Side-chain replacements in a minibinder against an NrdI family protein

The target is an NrdI family protein from Limosilactobacillus, possibly one domain of the full protein. The site consists mostly of loops, with hydrophobic side chains among threonines and charged residues.

Target sequence: MDNKRIKIVYMSFSGNVRSFTHRLQEYATQQHHLNNENPLIDLLEISEETLPTESDSKFFVLLPTYMIGGSRFTPTLTEILTTPMHDYLESYDNVKRCAGIIGSGNLTLGKMYVITAKTYAKEYGLPLLDAFESRGTTRDIERIYKILTDKANEDSLM

Starting minibinder, 92 residues: SEEELKQIEKIGKDFETEFTTLFNKIMKESGGKVSSASEYELRKIASKAIIRILRMKEKYPDNPEVMAAAQKLQDAVTVEYQQKVYKYDENN

The predicted pose of the binder on its target:
């Protein structure tokens, strides 16, 4: 298998996740150049304008956490911003090609830390593989690349 | 600036038109209740509006007039969505 590839389907609201996924993709390219067994990473950003298409491969999902409300006029915290990702997963049964979820969040949310990713994982019975804060660190990139690579190897050996 | 505020106003107008049109249709067809399926369609309209607002905030973070207008609209969209979905929930 000459060019092993991992696909990541993600959303980004503030650019934090987009920054992380592009740095992760660059890291994957560097690792692939060192050893061709290290997979490359393909990225698909889901936006509010995305018309869902059927995924041609298995993929991982990376979801930010953004709650609305929690103010005097709207005290209830609500998550609705990842609805385009939910729509993508429901379209063409894409979710059956999803191997796991990574969450991005902010620890200041306390119990709500990465709640969106946790909710998707529970809804679909998918593993919540890892999480990181904000843009993520170099250590987060290295750790998550290994987790995704290990998970992809497990699934491909079936 | 004036052009950026017009963009925020357009986001709000598009949201109001789309959300109110669908909500009125739901009320007429369902006899005043919001089902889970209807809530999902309302959610799509609200999420689109709020994502567009967040992109304005990302693009103009150092413009206090744009940031204030965007936040005010985000709050208004949030209030409208929560009020309509929760008040008329079919399980209430």
């Amino acid at each position: 298998m000459d060019n092993k590839r991992i696909k990541i389907v993600y959303m980004s609201f503030s650019g934090n996740v987009r920054s992380f996924t592009h740095r992760l993709q660059e890291y994957a390219t560097q690792q692939h150049h060192l050893n061709n067994e290290n997979p490359l990473i393909d990225l698909l950003e889901i936006s509010e304008e995305t018309l869902p298409t059927e995924s041609d491969s298995k993929f991982f999902v990376l979801l930010p956490t953004y709650m609305i409300g929690g103010s005097r006029f709207t005290p209830t915290l609500t998550e609705i911003l990842t609805t385009p990702m939910h729509d993508y997963l429901e379209s063409y049964d894409n979710v059956k090609r999803c191997a796991g979820i990574i969450g991005s969040g902010n620890l200041t949310l306390g119990k709500m830390y990465v709640i969106t990713a946790k909710t998707y994982a529970k809804e679909y019975g998918l593993p919540l593989l890892d999480a990181f804060e904000s843009r993520g660190t170099t250590r987060d990139i290295e750790r998550i690349y290994k987790i995704l690579t290990d998970k992809a190897n497990e699934d491909s050996l079936m | 600036s004036e052009e950026e505020l017009k963009q925020i106003e357009k986001i709000g107008k598009d949201f109001e038109t789309e959300f109110t049109t669908l909500f009125n249709k739901i009320m007429k067809e369902s006899g005043g209740k919001v089902s889970s399926a209807s809530e999902y369609e309302l959610r799509k309209i609200a999420s689109k509006a709020i994502i567009r607002i967040l992109r304005m905030k990302e693009k103009y973070p150092d413009n206090p007039e744009v940031m204030a207008a965007a936040q005010k609209l985000q709050d208004a969209v949030t209030v409208e969505y929560q009020q309509k979905v929760y008040k008329y929930d079919e399980n209430n």

All structures and binding effects here are computed rather than measured, and may be mistaken.

At the start, binder helix 2 lays Ile50, Ile51 and Leu54 across a hydrophobic patch that includes target Phe13, Tyr66, Ile68 and Leu81. Binder Arg52, Arg55 and Glu58 form salt bridges with target Glu49, Glu48 and Arg18, respectively. Helix 3 meets the target loop carrying Thr74, Thr76 and Thr78. Each mutant is made from the best design so far and compared with it, and replacements always refer to the binder.

Mutant 1. Model output for Tyr40→Leu, Lys48→Met and Arg52→His: greatly impaired binding to the target. In the starting helix 2, Tyr40 hydrogen-bonds to target His86 and the Asp87 backbone, Lys48 rests against target Glu48, and Arg52 pairs with target Glu49. The mutant has no reliable placement. Leucine lacks the hydroxyl and histidine is usually neutral, so lost polar contacts are a plausible cause. The starting design stays.

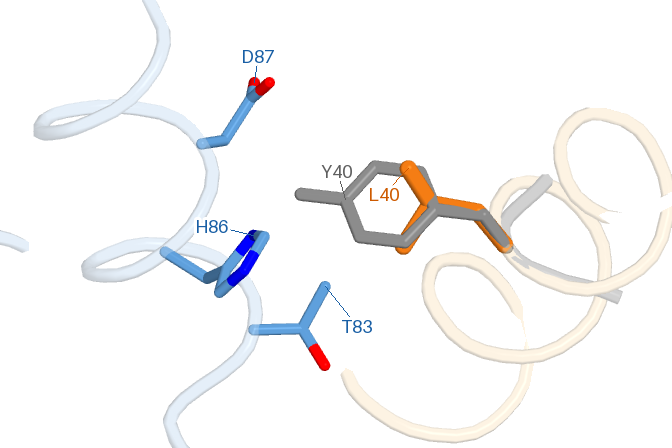
Tyr40→Leu overlaid on the earlier pose, with the old side chain gray, the new one orange, and target Thr83, His86 and Asp87 blue. The close-ups each come from a single predicted structure, whose polar contacts are dashed; the text goes by what most predictions agree on, which may be fewer bonds.

Mutant 2. Annotation for the binder: Arg43→Lys, Ile51→Tyr and Leu54→Phe are predicted to make it bind the target worse. On helix 2, Lys43 keeps the arginine's contacts with target Ile80 and Thr83, and Tyr51 adds a hydrogen bond to the target Leu81 backbone. Phe54, however, loses target Phe13, and binder Ser47 leaves target Ile80. The rings may fit this patch less well than aliphatic side chains do.

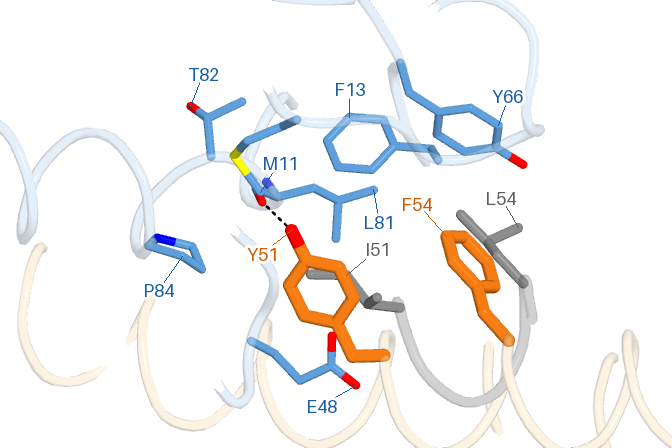
Ile51→Tyr and Leu54→Phe, with target Phe13, Glu48, Tyr66, Leu81 and Pro84.

Mutant 3. In the Arg43→Ser, Ile50→Phe and Leu54→Phe variant, predicted recognition of the target is poorer than in the best design so far. Position 43 trades target Ile80 and Thr83 for Leu81, while both new phenylalanines contact target Ile80 in place of Leu81. Binder Tyr40 loses its bond to target His86. The added bulk may change how helix 2 sits.

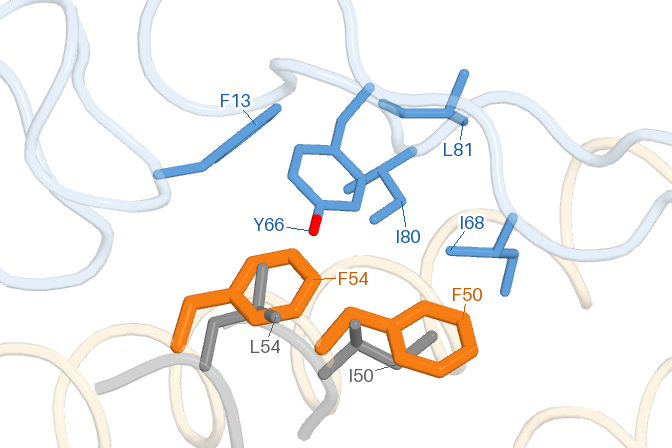
Leu54→Phe and Ile50→Phe, with target Phe13, Tyr66, Ile68, Ile80 and Leu81.

Mutant 4. Evaluated: Ile51→Phe, Arg55→Glu and Glu58→His. This binder is expected to bind far more weakly than the best design so far, and its position on the target is uncertain. Ile51 normally lies against target Phe13, Leu81 and Pro84, where a ring may crowd. Glu55 would put a negative charge beside target Glu48, and His58 gives up the charge that pairs with target Arg18.

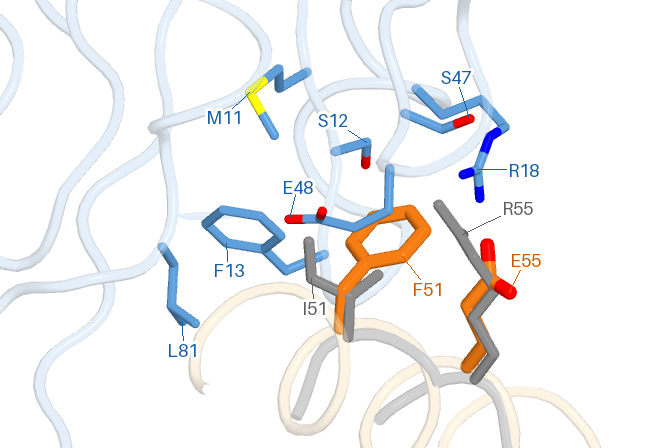
Ile51→Phe and Arg55→Glu, with target Phe13, Arg18, Glu48 and Leu81.

Mutant 5. When Arg43→Met, Glu58→Phe and Gln74→Ile are introduced, modelled binding is severely weakened. Beforehand, Arg43 contacts target Ile80 and Thr83, Glu58 meets target Ser14 and Arg18, and Gln74 on helix 3 only grazes target Tyr66 and Ile68. No dependable complex emerges. Phenylalanine probably suits the polar surroundings of position 58 poorly, though its effect is not isolated.

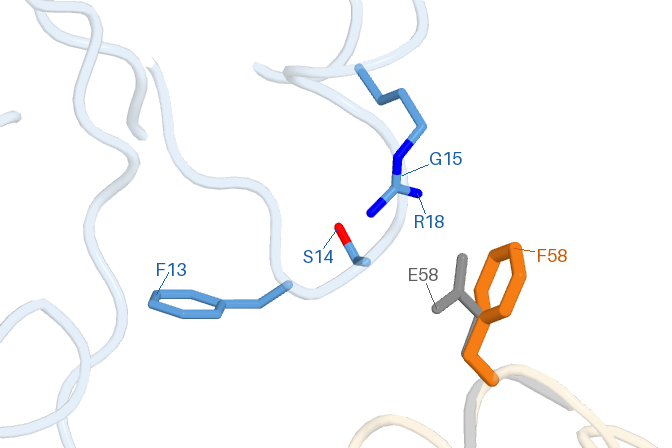
Glu58→Phe overlaid on the earlier pose, with target Phe13, Ser14, Gly15 and Arg18.

Mutant 6. The predicted affinity conferred by Tyr40→Arg, Arg52→His and Leu54→Trp trails far behind that of the best design so far. The new contacts cannot be assigned with confidence. The mutant removes the ring that meets target His86 and the arginine that pairs with target Glu49, and tryptophan may be too large for the leucine's place against target Phe13 and Tyr66.

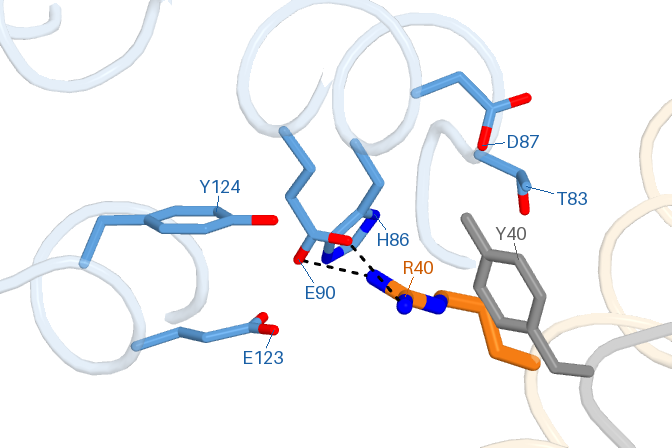
Tyr40→Arg, with target Thr83, His86, Asp87 and Glu90.

Mutant 7. Model output for Tyr40→His, Arg43→Ala and Gln82→Ser: impaired binding to the target. His40 stays against target His86 but hydrogen-bonds only to Asp87, and Ala43 keeps target Ile80 while losing Thr83. On helix 3, Gln82 bonds to target Thr78 and the Thr76 backbone, whereas Ser82 merely touches target Thr74. Serine is polar but probably too short to reach the same partners.

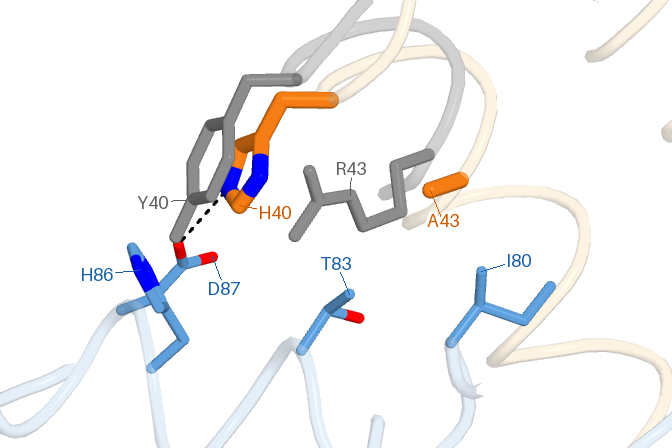
Tyr40→His and Arg43→Ala, with target Ile80, Thr83, His86 and Asp87.

Mutant 8. Annotation for the binder: Lys44→Glu, Arg55→Gln and Gln82→Thr are predicted to make it bind much worse. With no trustworthy pose, only the old contacts offer clues. Lys44 on helix 2 brushes target Asp87, which could repel a glutamate. Neutral Gln55 cannot keep the salt bridge to target Glu48, and Thr82 may fall short of target Thr76 and Thr78.

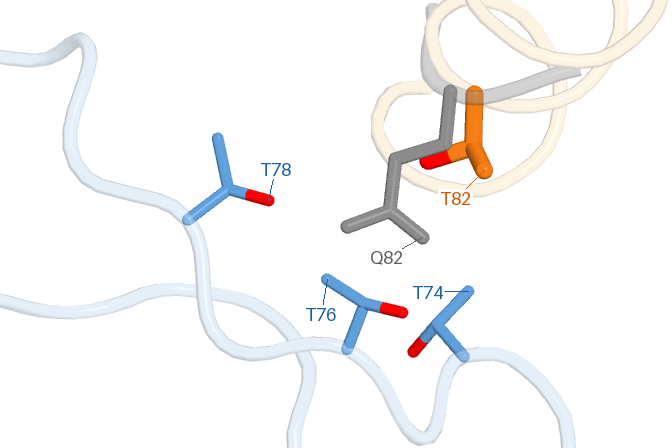
Gln82→Thr overlaid on the earlier pose, with target Thr74, Thr76 and Thr78.

Mutant 9. In the Lys28→Ala, Ala46→Tyr and Val79→Ile variant, predicted recognition of the target is greatly improved. On helix 2, Ala46 hardly reaches target Ile80, while Tyr46 lies against both Ile80 and Thr78. On helix 3, Ile79 keeps the valine's contact with target Thr74 and adds Phe73. Both larger side chains plausibly bury surface that was left open. Position 28 on helix 1 has no lasting target contact in either form. Elsewhere, binder Tyr40 moves from target Thr83 and His86 to Leu81, whose backbone now bonds to binder Ser47. All three replacements are carried forward.

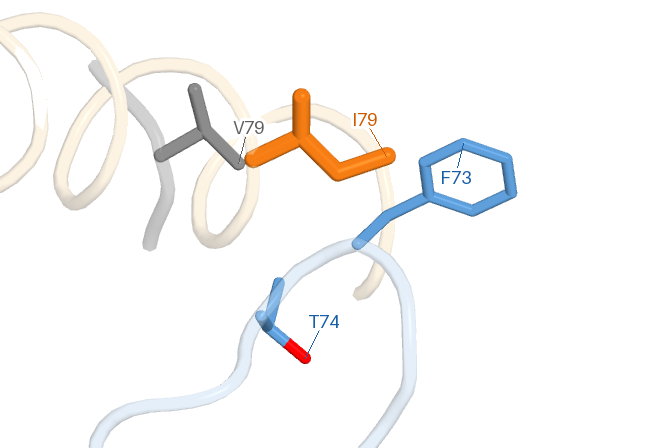
Val79→Ile, with target Phe73 and Thr74.

Mutant 10. Evaluated: Tyr46→Lys, Leu54→Ile and Ile79→Thr. This binder is expected to bind far more weakly than the best design so far, now mutant 9. Lys46 hydrogen-bonds to target Thr78 but loses the ring's packing against target Ile80. Thr79 gives up target Phe73 and scarcely reaches Thr74, while Ile54 retains target Phe13 and Tyr66 and adds Ser14. Binder Gln82 also loses its bond to target Thr78. Reduced hydrophobic cover at 46 and 79 is a likely cost.

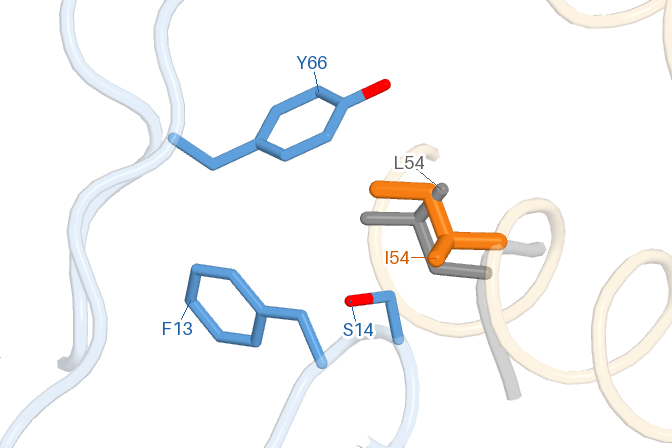
Leu54→Ile, with target Phe13, Ser14 and Tyr66.

Mutant 11. When Gln7→Arg, Ile51→Leu and Glu58→Gln are introduced, modelled binding is improved. In mutant 9, Ile51 contacts only target Phe13, whereas Leu51 also reaches target Met11, Glu48 and Pro84, perhaps because it branches farther from the backbone. Gln58 exchanges the salt bridge to target Arg18 for a hydrogen bond and adds another to the target Phe13 backbone, consistent with an amide's ability to both donate and accept. Position 7 on helix 1 makes no consistent contact before or after, and binder Tyr46 loses target Thr78. All three replacements are kept.

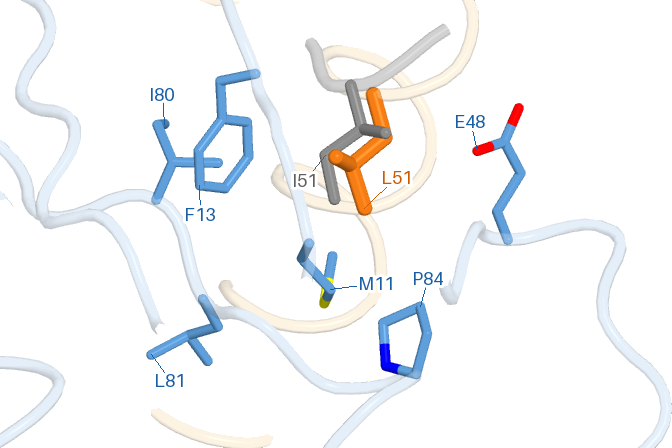
Ile51→Leu, with target Met11, Phe13, Glu48 and Pro84.

Mutant 12. The predicted affinity conferred by Leu54→Phe, Gln58→Glu and Gln82→Leu trails that of the best design so far, now mutant 11. The binder shifts on the target. Phe54 adds target Leu81, and Glu58 regains the salt bridge to target Arg18 but loses the backbone bond. Leu82 lies against target Ile68, Gly69 and Thr74, without the glutamine's bonds to target Thr76 and Thr78. The extra packing apparently does not repay the lost hydrogen bonds.

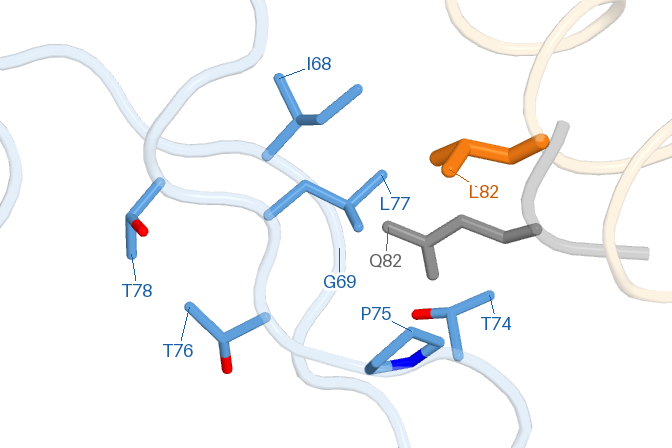
Gln82→Leu, with target Ile68, Gly69, Thr74, Thr76 and Thr78.

Mutant 13. Model output for Arg43→His, Arg52→Phe and Gln74→Ala: greatly impaired binding to the target. In the best design so far, these positions contact target Leu81, Glu48 and Ile68, respectively. Afterward the binder is displaced, His43 only skims target Thr74, and the other two have no stable partner. Binder Leu51 also loses target Met11 and Pro84, suggesting that one or more of the replaced residues helps seat the interface.

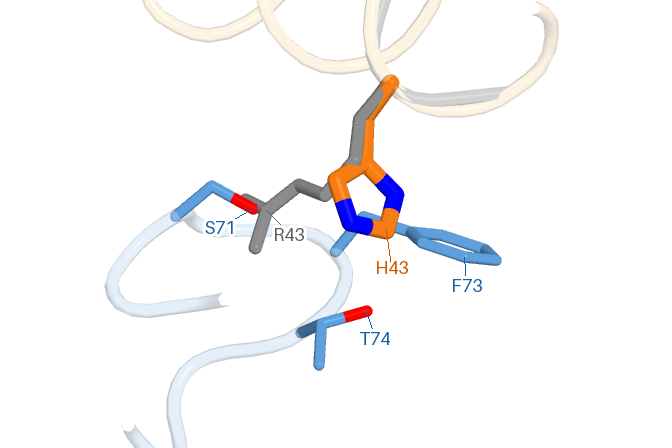
Arg43→His with the old binder overlaid on the new pose, beside target Ser71, Phe73 and Thr74.

Mutant 14. Annotation for the binder: Arg43→Lys, Ile50→Lys and Arg52→Lys are predicted to make it bind much worse. It docks in a different arrangement. Position 50 leaves target Ile68 and Ile80 for salt bridges with Glu48 and Asp87, position 43 leaves target Leu81 for Glu79 and His86, and position 52 loses target Glu48. Burying a charge at the old Ile50 site is probably costly, and the new salt bridges do not appear to compensate.

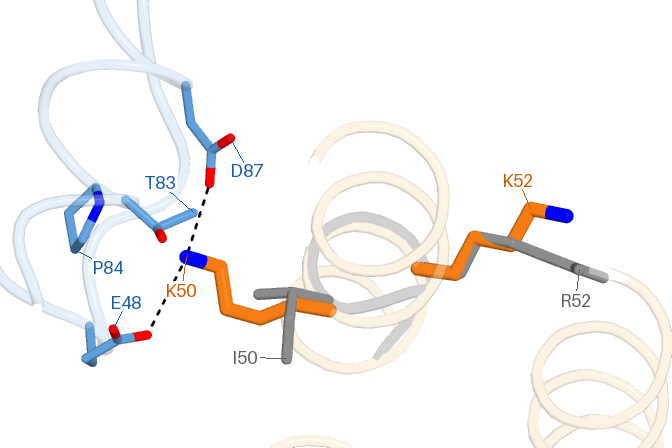
Ile50→Lys and Arg52→Lys with the old binder overlaid on the new pose, beside target Glu48, Thr83, Pro84 and Asp87.

Mutant 15. In the Tyr46→Ala, Leu51→Ile and Asp89→Ser variant, predicted recognition is far poorer than in the best design so far. Ala46 all but loses target Ile80, as binder Ser47 also comes away from it, and Ile51 trades target Met11 for Leu81. Position 89 on helix 3 has no regular partner either way. The two reversions are the likelier cause, which supports the value of Tyr46 and Leu51 without separating them.

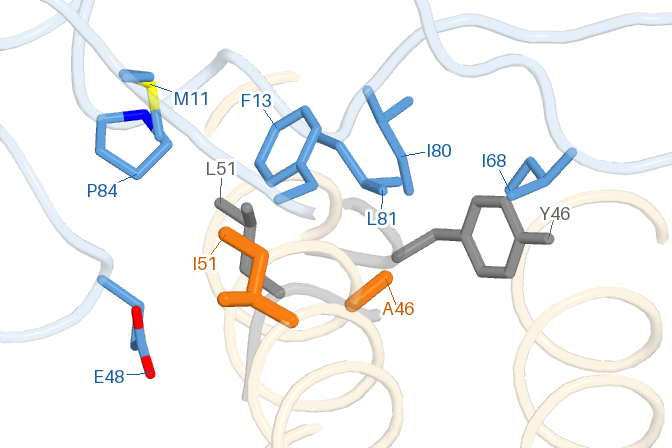
Leu51→Ile and Tyr46→Ala, with target Met11, Phe13, Ile80, Leu81 and Pro84.

Mutant 16. Evaluated: Lys44→Ser, Ile79→Ser and Tyr81→Thr. This binder is expected to bind more weakly than the best design so far. Ser44 turns a glancing contact with target Thr83 into a hydrogen bond, but Ser79 hardly reaches target Phe73 and Thr74, and Thr81 on helix 3 drops a faint contact with target Thr78. Binder Leu51 loses target Met11 and Pro84. As in mutant 10, a small polar residue at 79 seems a poor partner for the target's aromatic ring.

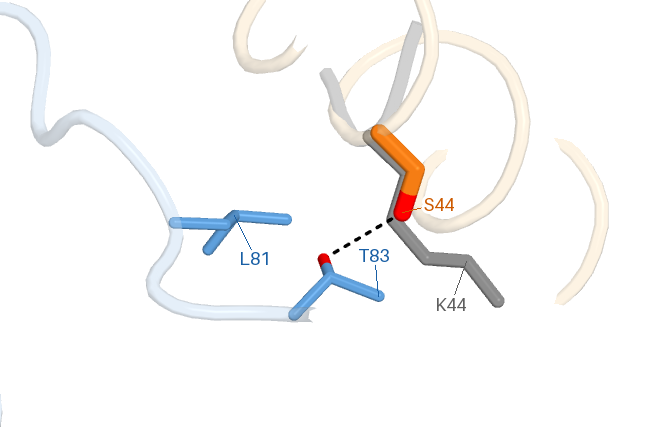
Lys44→Ser, with target Leu81 and Thr83.

Mutant 17. When Tyr40→Ser, Arg43→Tyr and Leu51→Lys are introduced, modelled binding is severely weakened. Tyr40 and Arg43 both rest on target Leu81 beforehand, and Leu51 sits among target Met11, Phe13 and Pro84. The mutant cannot be placed reliably. Serine offers little packing surface, and lysine would bring a charge into a largely nonpolar spot, which may outweigh any attraction to nearby target Glu48.

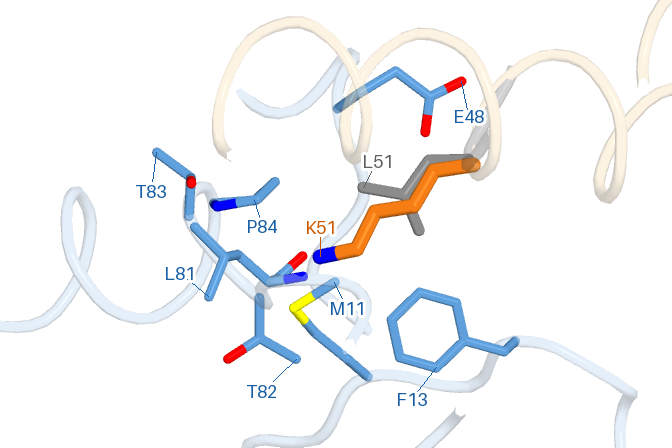
Leu51→Lys overlaid on the earlier pose, with target Met11, Phe13, Glu48 and Pro84.

The best design overall is mutant 11, which carries Gln7→Arg, Lys28→Ala, Ala46→Tyr, Ile51→Leu, Glu58→Gln and Val79→Ile. Its interface is modelled with confidence, and it is predicted to bind far better than the start.

Final sequence: SEEELKRIEKIGKDFETEFTTLFNKIMAESGGKVSSASEYELRKIYSKAILRILRMKQKYPDNPEVMAAAQKLQDAVTIEYQQKVYKYDENN

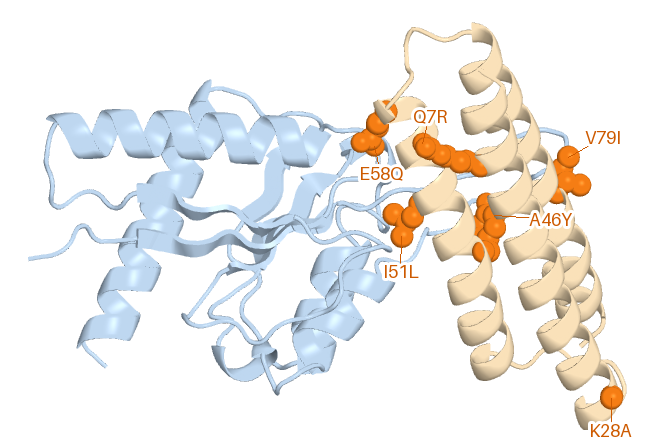
The whole final complex, with the target pale blue, the binder pale orange, and side chains that differ from the start as orange spheres.

Because replacements come in groups, the preferences of single positions are inferences. The predictions favor a well-fitted hydrophobic face on the binder: tyrosine at 46 over target Ile80, isoleucine at 50 against target Ile68 and Ile80, leucines at 51 and 54 around target Phe13, and isoleucine at 79 against target Phe73. Binder Tyr40, Arg43 and Ser47 support this face at target Leu81.

Around it, the predictions favor polar side chains long enough to reach their partners: arginine at 55 for target Glu48, glutamine at 58 for target Arg18 and the Phe13 backbone, and glutamine at 82 for target Thr76 and Thr78. They disfavor designs with aromatic rings at binder positions 50, 51, 54 or 58, lysine at 46, 50 or 51, small polar residues at 79, or a short or nonpolar residue at 82. Extra bulk appears useful where a side chain has room to reach more of the target, as at 46 and 79, while a new hydrogen bond or salt bridge does not by itself signal better predicted binding.